A binder at this site has two kinds of chemistry to satisfy at once: a helical surface crowded with carboxylates, and neighbouring strands and loops that display aliphatic and aromatic side chains. The target is a putative MbtH-like protein from bacteria, and the binder is an antibody Fv.

Target sequence: MSTREHTAGPRVQVVVNHEEQYSIWPADREPPAGWTPVGVAGPEEECLDWIEAHWTDLRPLSLRRAMGAERVAAP

Starting design: VH: EVQLVQSGAEVKKPGSSVKVSCKASGGNFRWDAISWVRQAPGQGLEWMGGIELVLGITNYAQKFQGRVTITADESTSTAYMELSSLRSEDTAVYYCARALLQGIGEPSWGQGTLVTVSS VL: NFMLTQPHSVSESPGKTVTISCTRSSGSITDSFVYWYQQRPGSAPTTVIYRNSRRASGVPDRFSGSIDSSSNSASLTISGLKTEDEADYYCQSKDISVRELVFGGGTKLTVL

All structures and binding effects here come from computation, not from measurement. Numbering is sequential along each chain and follows no antibody scheme. Binder residues are marked VH or VL, and unmarked residues belong to the target. Each mutant is compared with the baseline, the best design so far.

## Mutant 1: VL 96

VL isoleucine 96, in CDR-L3, rests against the target's Val12. Is the isoleucine 96 to tyrosine mutant predicted to be the better binder here?

Result: No, it is predicted to be worse, and the baseline stands. The mutant has no reliable pose, so contacts cannot explain the loss. The larger ring may not fit these surroundings.

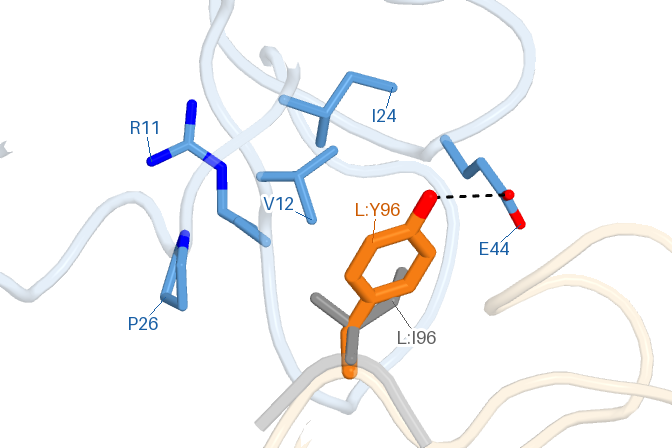
VL isoleucine 96 to tyrosine near Val12, Ile24 and Glu44, with the old side chain gray, the new one orange and target residues blue. These views use one predicted model apiece and draw its polar contacts as dashes; the description keeps to bonds found in a majority of the models.

## Mutant 2: VL 32

VL serine 32, in CDR-L1, hydrogen bonds to Glu44. Would serine 32 to leucine likely compromise the binder's hold on the target?

Result: Unlikely; the hold probably stays about the same, and serine remains. Leucine lies against Glu44 without the hydrogen bond, suggesting that the bond is worth little or that packing makes up for it.

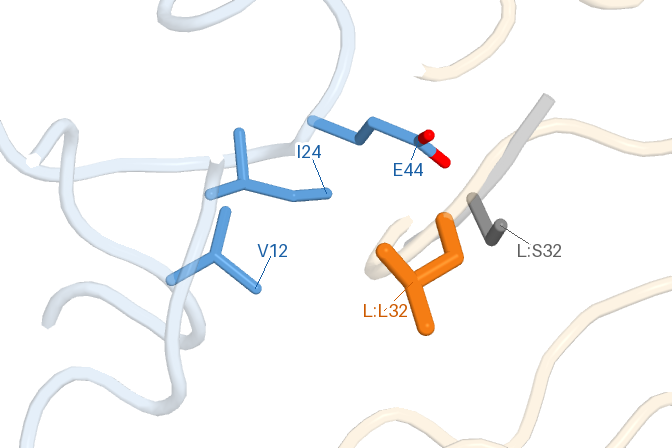
VL serine 32 to leucine, with Val12, Ile24 and Glu44.

## Mutant 3: VH 55

VH leucine 55, in CDR-H2, nestles against Ser23, Trp25 and Trp35. For leucine 55 to asparagine, which way, if any, does predicted binding move?

Result: Downward; predicted binding deteriorates, so leucine stays. No dependable pose emerges, but a polar amide is plausibly a poor substitute for hydrocarbon beside two tryptophans.

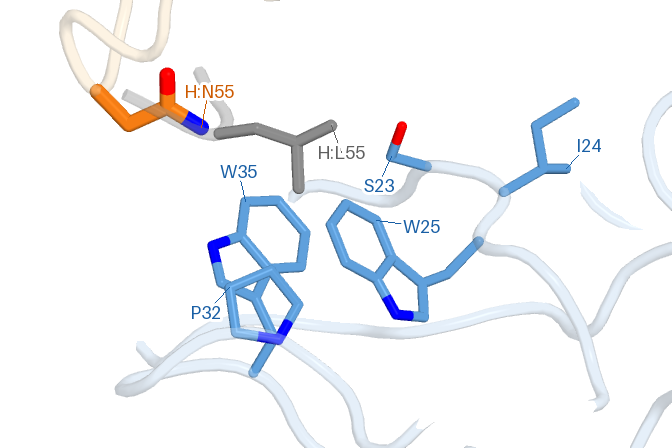
VH leucine 55 to asparagine, laid onto the baseline's pose, with Ser23, Trp25 and Trp35.

## Mutant 4: VH 101 and 102

In CDR-H3, VH leucine 101 makes no lasting target contact, while VH glutamine 102 hydrogen bonds to Ser23. Is a mutant combining leucine 101 to phenylalanine with glutamine 102 to methionine predicted to bind better?

Result: Yes, it is predicted to be better and becomes the baseline. VH Met102 packs against Ser23 and Leu48, VH Phe101 only grazes Glu44, and VL Ser32 loses its hydrogen bond to Glu44. Added nonpolar contact may explain the gain, though neither mutation can be credited alone.

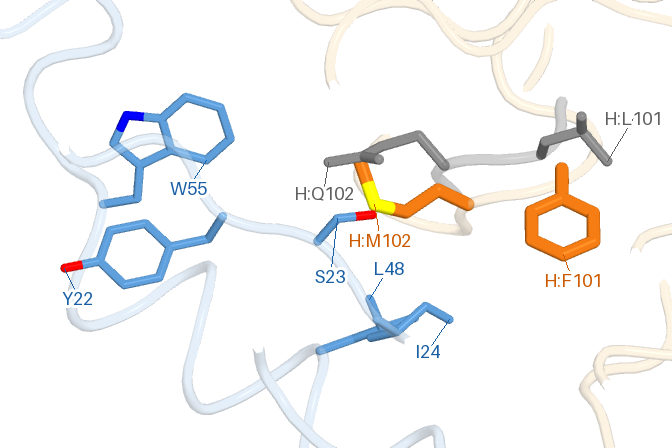
VH leucine 101 to phenylalanine and glutamine 102 to methionine, with Ser23, Ile24 and Leu48.

## Mutant 5: VL 96

VL isoleucine 96 now touches both Val12 and Pro26. On this baseline, would isoleucine 96 to tyrosine likely compromise the hold?

Result: Yes, likely by a large margin, and isoleucine stays. Again the mutant cannot be placed with confidence. If the ring lacks room, the CDR-H3 mutations apparently provide none.

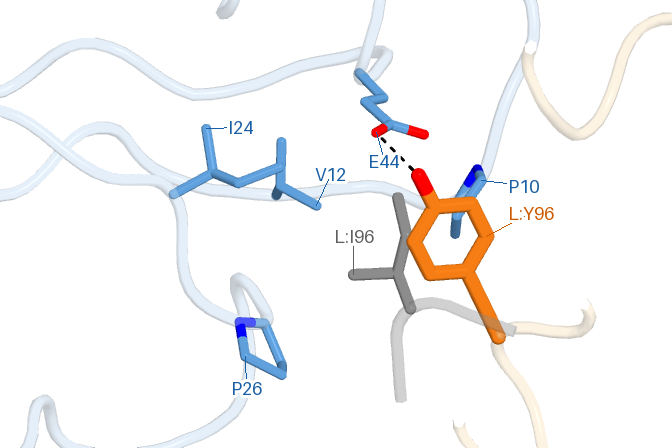
VL isoleucine 96 to tyrosine, with Val12, Pro26 and Glu44.

## Mutant 6: VL 99

VL arginine 99, in CDR-L3, hydrogen bonds to the Ile24 backbone and lies against Trp25. In which direction, if any, does arginine 99 to lysine shift modelled binding?

Result: Sharply downward in the model, so arginine is kept. There is no trustworthy pose to inspect. Since lysine preserves the charge, the likely requirement is arginine's flat guanidinium group, which can donate hydrogen bonds while resting on an aromatic ring.

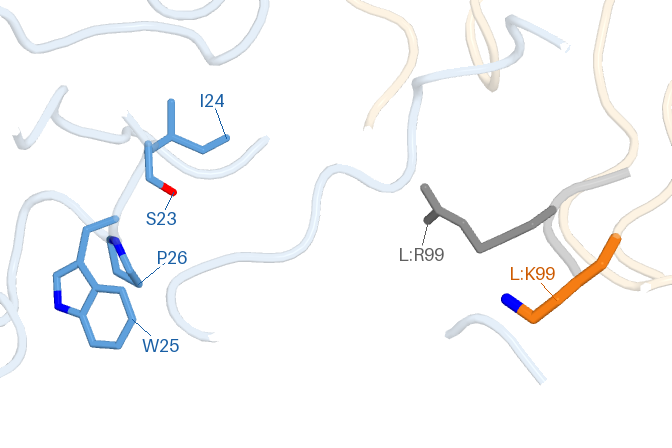
VL arginine 99 to lysine, with Ile24 and Trp25.

## Mutant 7: VL 33

VL phenylalanine 33, in CDR-L1, contacts Glu44, Glu45 and Leu48, and its backbone hydrogen bonds to Glu44. Is phenylalanine 33 to threonine predicted to give the better binder?

Result: Yes, the prediction is better, and threonine joins the baseline. It gives up Leu48 but keeps the other contacts and adds a side-chain hydrogen bond to Glu44. Salt bridges also appear from VL Arg51 to Glu45 and from VL Arg54 to Glu52. A small polar group probably suits this acidic surface better than a bulky ring.

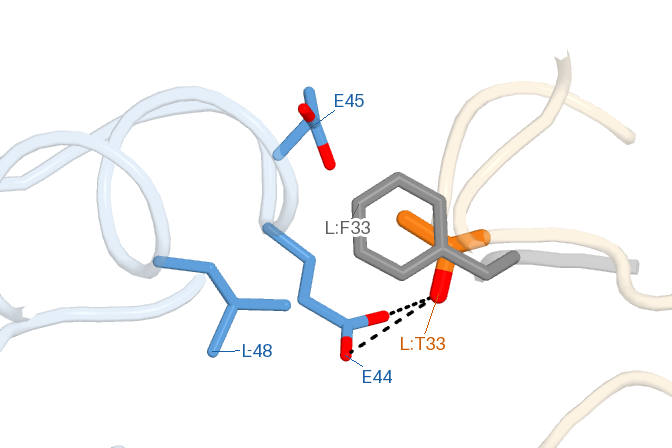
VL phenylalanine 33 to threonine, with Glu44, Glu45 and Leu48.

## Mutant 8: VH 54

VH valine 54, in CDR-H2, sits against Gln21 and Trp35. Would valine 54 to proline be expected to loosen the hold?

Result: Unlikely; the hold is probably much the same, and valine stays. Proline keeps only the Trp35 contact. Elsewhere, VH Phe101 reaches Ile24 while VL Arg51 loses Glu45, so gains and losses may cancel.

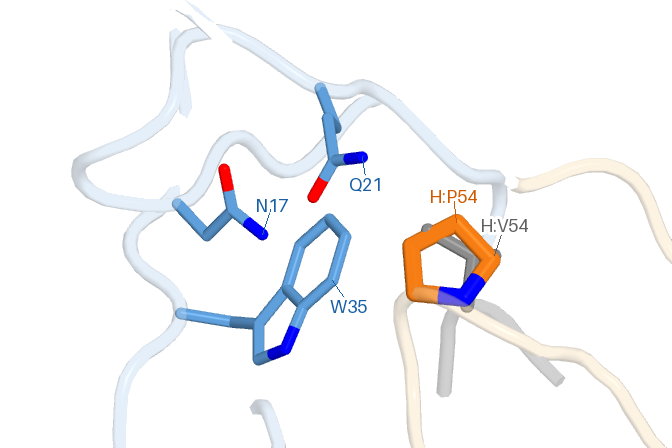
VH valine 54 to proline, with Gln21 and Trp35.

## Mutant 9: VL 51

VL arginine 51, in CDR-L2, forms salt bridges with Glu45, Asp49 and Glu52 and leans on Glu45 and Leu48. For arginine 51 to histidine, what is the direction of any predicted change?

Result: Downward; predicted binding weakens, and arginine remains. Histidine retains only Leu48, and VH Ile104 loses contact with Leu48 and Ile51. Shorter and mostly uncharged, histidine probably cannot engage the acidic cluster.

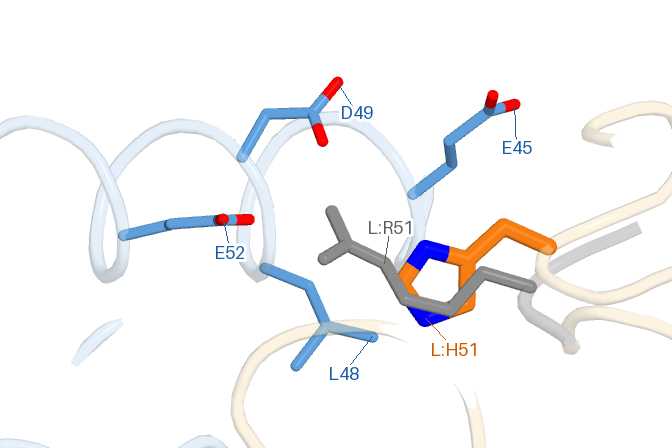
VL arginine 51 to histidine, with Glu45, Leu48, Asp49 and Glu52.

## Mutant 10: VH 101 and VL 97

VH phenylalanine 101 brushes Glu44, and the backbone of VL serine 97, in CDR-L3, hydrogen bonds to Arg29. Is pairing phenylalanine 101 to tyrosine with serine 97 to asparagine predicted to improve binding?

Result: No, it is predicted to be comparable, and neither is kept. VL Asn97 adds a side-chain hydrogen bond to Arg29, VH Tyr101 only skims Ile24 and Glu44, and VH Ile57 loses Trp25. The new bond may do little more than replace one with water.

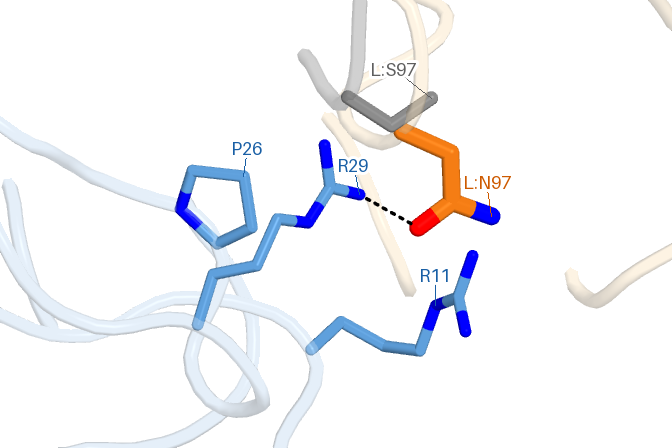
VL serine 97 to asparagine, with Arg11, Pro26 and Arg29.

## Mutant 11: VH 54 and VL 33

VH valine 54 contacts Gln21 and Trp35, while VL threonine 33 hydrogen bonds to Glu44 and packs against it and Glu45. Would valine 54 to glutamine plus threonine 33 to asparagine likely compromise the hold?

Result: Unlikely; the hold probably stays level, and the baseline is unchanged. In a shifted pose, VH Gln54 hydrogen bonds to Ser23, and VL Asn33 trades the side-chain bond to Glu44 for bonds to Glu45. This fits a preference for small polar residues at VL 33, although the two mutations could offset each other.

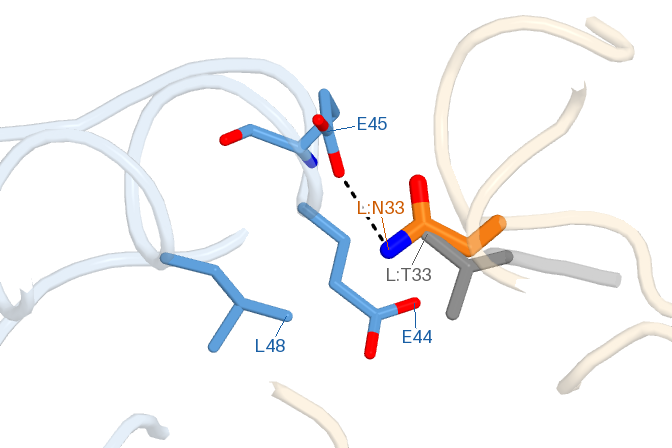
VL threonine 33 to asparagine, with Glu44, Glu45 and Leu48.

## Mutant 12: VL 51 and 99

VL arginine 51 bridges to Glu45, Asp49 and Glu52, and VL arginine 99 engages the Ile24 backbone and Trp25. With arginine 51 to histidine and arginine 99 to valine together, which way, if any, does computed binding go?

Result: Steeply downward by computation, so both arginines stay. The pose moves, VL His51 touches only Leu48, and VL Val99 scarcely reaches Arg29. The drop exceeds that for histidine alone, suggesting an added cost from losing VL Arg99.

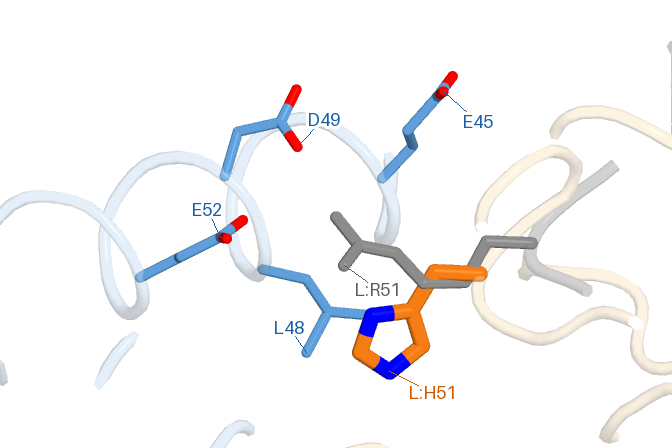
VL arginine 51 to histidine in the double mutant, with Glu45, Leu48, Asp49 and Glu52.

## Mutant 13: VL 96

In the current baseline, VL isoleucine 96 touches Val12, Pro26 and Glu44. Is isoleucine 96 to tyrosine predicted to make the better binder here?

Result: Yes, it is now predicted to be better and is carried forward. Tyrosine packs against Val12, Ile24 and Glu44 and hydrogen bonds to Glu44. VL Asp31 gains a backbone-to-backbone bond with Glu44, while VH Ile57 loses Trp25. This design differs from mutant 5 only in having threonine at VL 33, so the reversal depends on that mutation. Plausibly, two aromatic rings crowd each other near Glu44, and removing one admits the other.

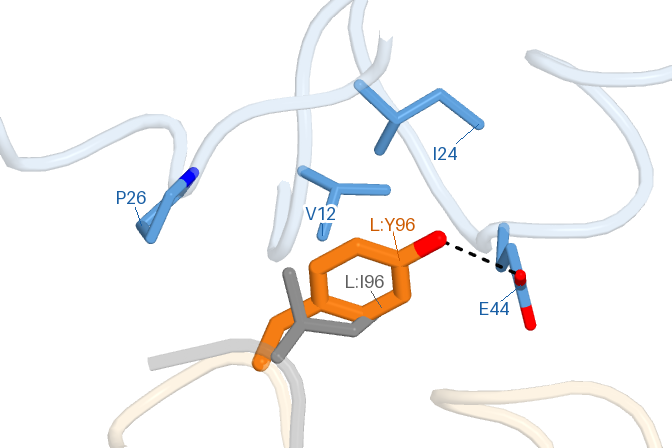
VL isoleucine 96 to tyrosine, with Val12, Ile24, Pro26 and Glu44.

## Mutant 14: VL 51

VL arginine 51 still pairs with Glu45, Asp49 and Glu52 and touches Leu48. Would arginine 51 to tyrosine likely weaken the hold?

Result: Yes, probably severely, and arginine stays. The pose shifts, tyrosine contacts only Leu48, and VH Ile104 loses that residue. As with histidine, packing seems unable to replace the salt bridges.

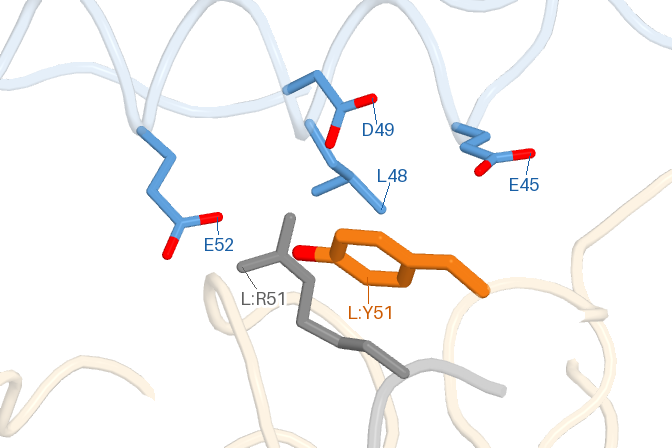
VL arginine 51 to tyrosine, with Glu45, Leu48, Asp49 and Glu52.

## Mutant 15: VH 31 and VL 54

VH tryptophan 31, in CDR-H1, rests on Trp55, and VL arginine 54, in CDR-L2, forms salt bridges with Glu45, Asp49 and Glu52. For tryptophan 31 to tyrosine with arginine 54 to lysine, what is the direction of any predicted change?

Result: No clear change is predicted, and the baseline stands. VH Tyr31 contacts Gln21, Trp55 and Leu58, hydrogen bonding to Gln21 and the Leu58 backbone. VL Lys54 hardly reaches Glu45, and VL Lys94 loses its salt bridge with Glu44. A gain in VH may be masking a loss in VL.

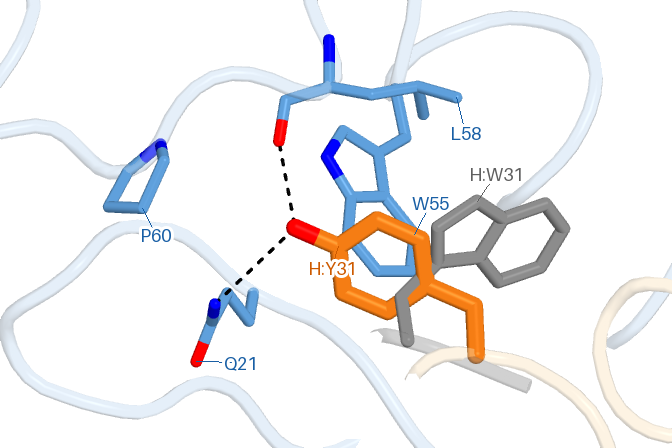
VH tryptophan 31 to tyrosine, with Gln21, Trp55 and Leu58.

## What the predictions favor

The best design is mutant 13, predicted to bind far better than the start, with a confidently modelled interface. It carries VH Phe101, VH Met102, VL Thr33 and VL Tyr96.

Final design: VH: EVQLVQSGAEVKKPGSSVKVSCKASGGNFRWDAISWVRQAPGQGLEWMGGIELVLGITNYAQKFQGRVTITADESTSTAYMELSSLRSEDTAVYYCARALFMGIGEPSWGQGTLVTVSS VL: NFMLTQPHSVSESPGKTVTISCTRSSGSITDSTVYWYQQRPGSAPTTVIYRNSRRASGVPDRFSGSIDSSSNSASLTISGLKTEDEADYYCQSKDYSVRELVFGGGTKLTVL

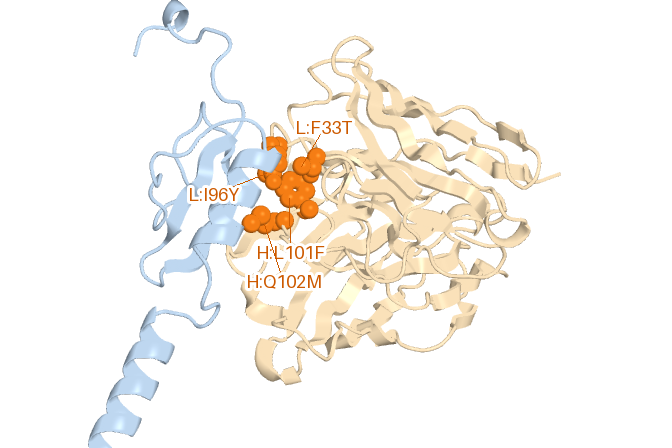
The whole final complex, with the target pale blue, the binder pale orange and side chains that differ from the start as orange spheres.

Against the acidic helix, the predictions favor arginine at VL 51 to meet Glu45, Asp49 and Glu52. VL Arg54 and VL Lys94 add salt bridges and VH Ile104 covers Leu48 and Ile51, though none is tested alone. Near Glu44, a small polar residue is favored at VL 33, and with threonine there, tyrosine is favored at VL 96.

Along the strand, the predictions favor arginine at VL 99 for the Ile24 backbone and Trp25, nonpolar leucine at VH 55 against Trp25 and Trp35, and phenylalanine with methionine at VH 101 and 102. VL 32, VL 97 and VH 54 appear more tolerant.

They disfavor histidine or tyrosine at VL 51, even the conservative lysine at VL 99, polar asparagine at VH 55, and tyrosine at VL 96 while phenylalanine occupies VL 33.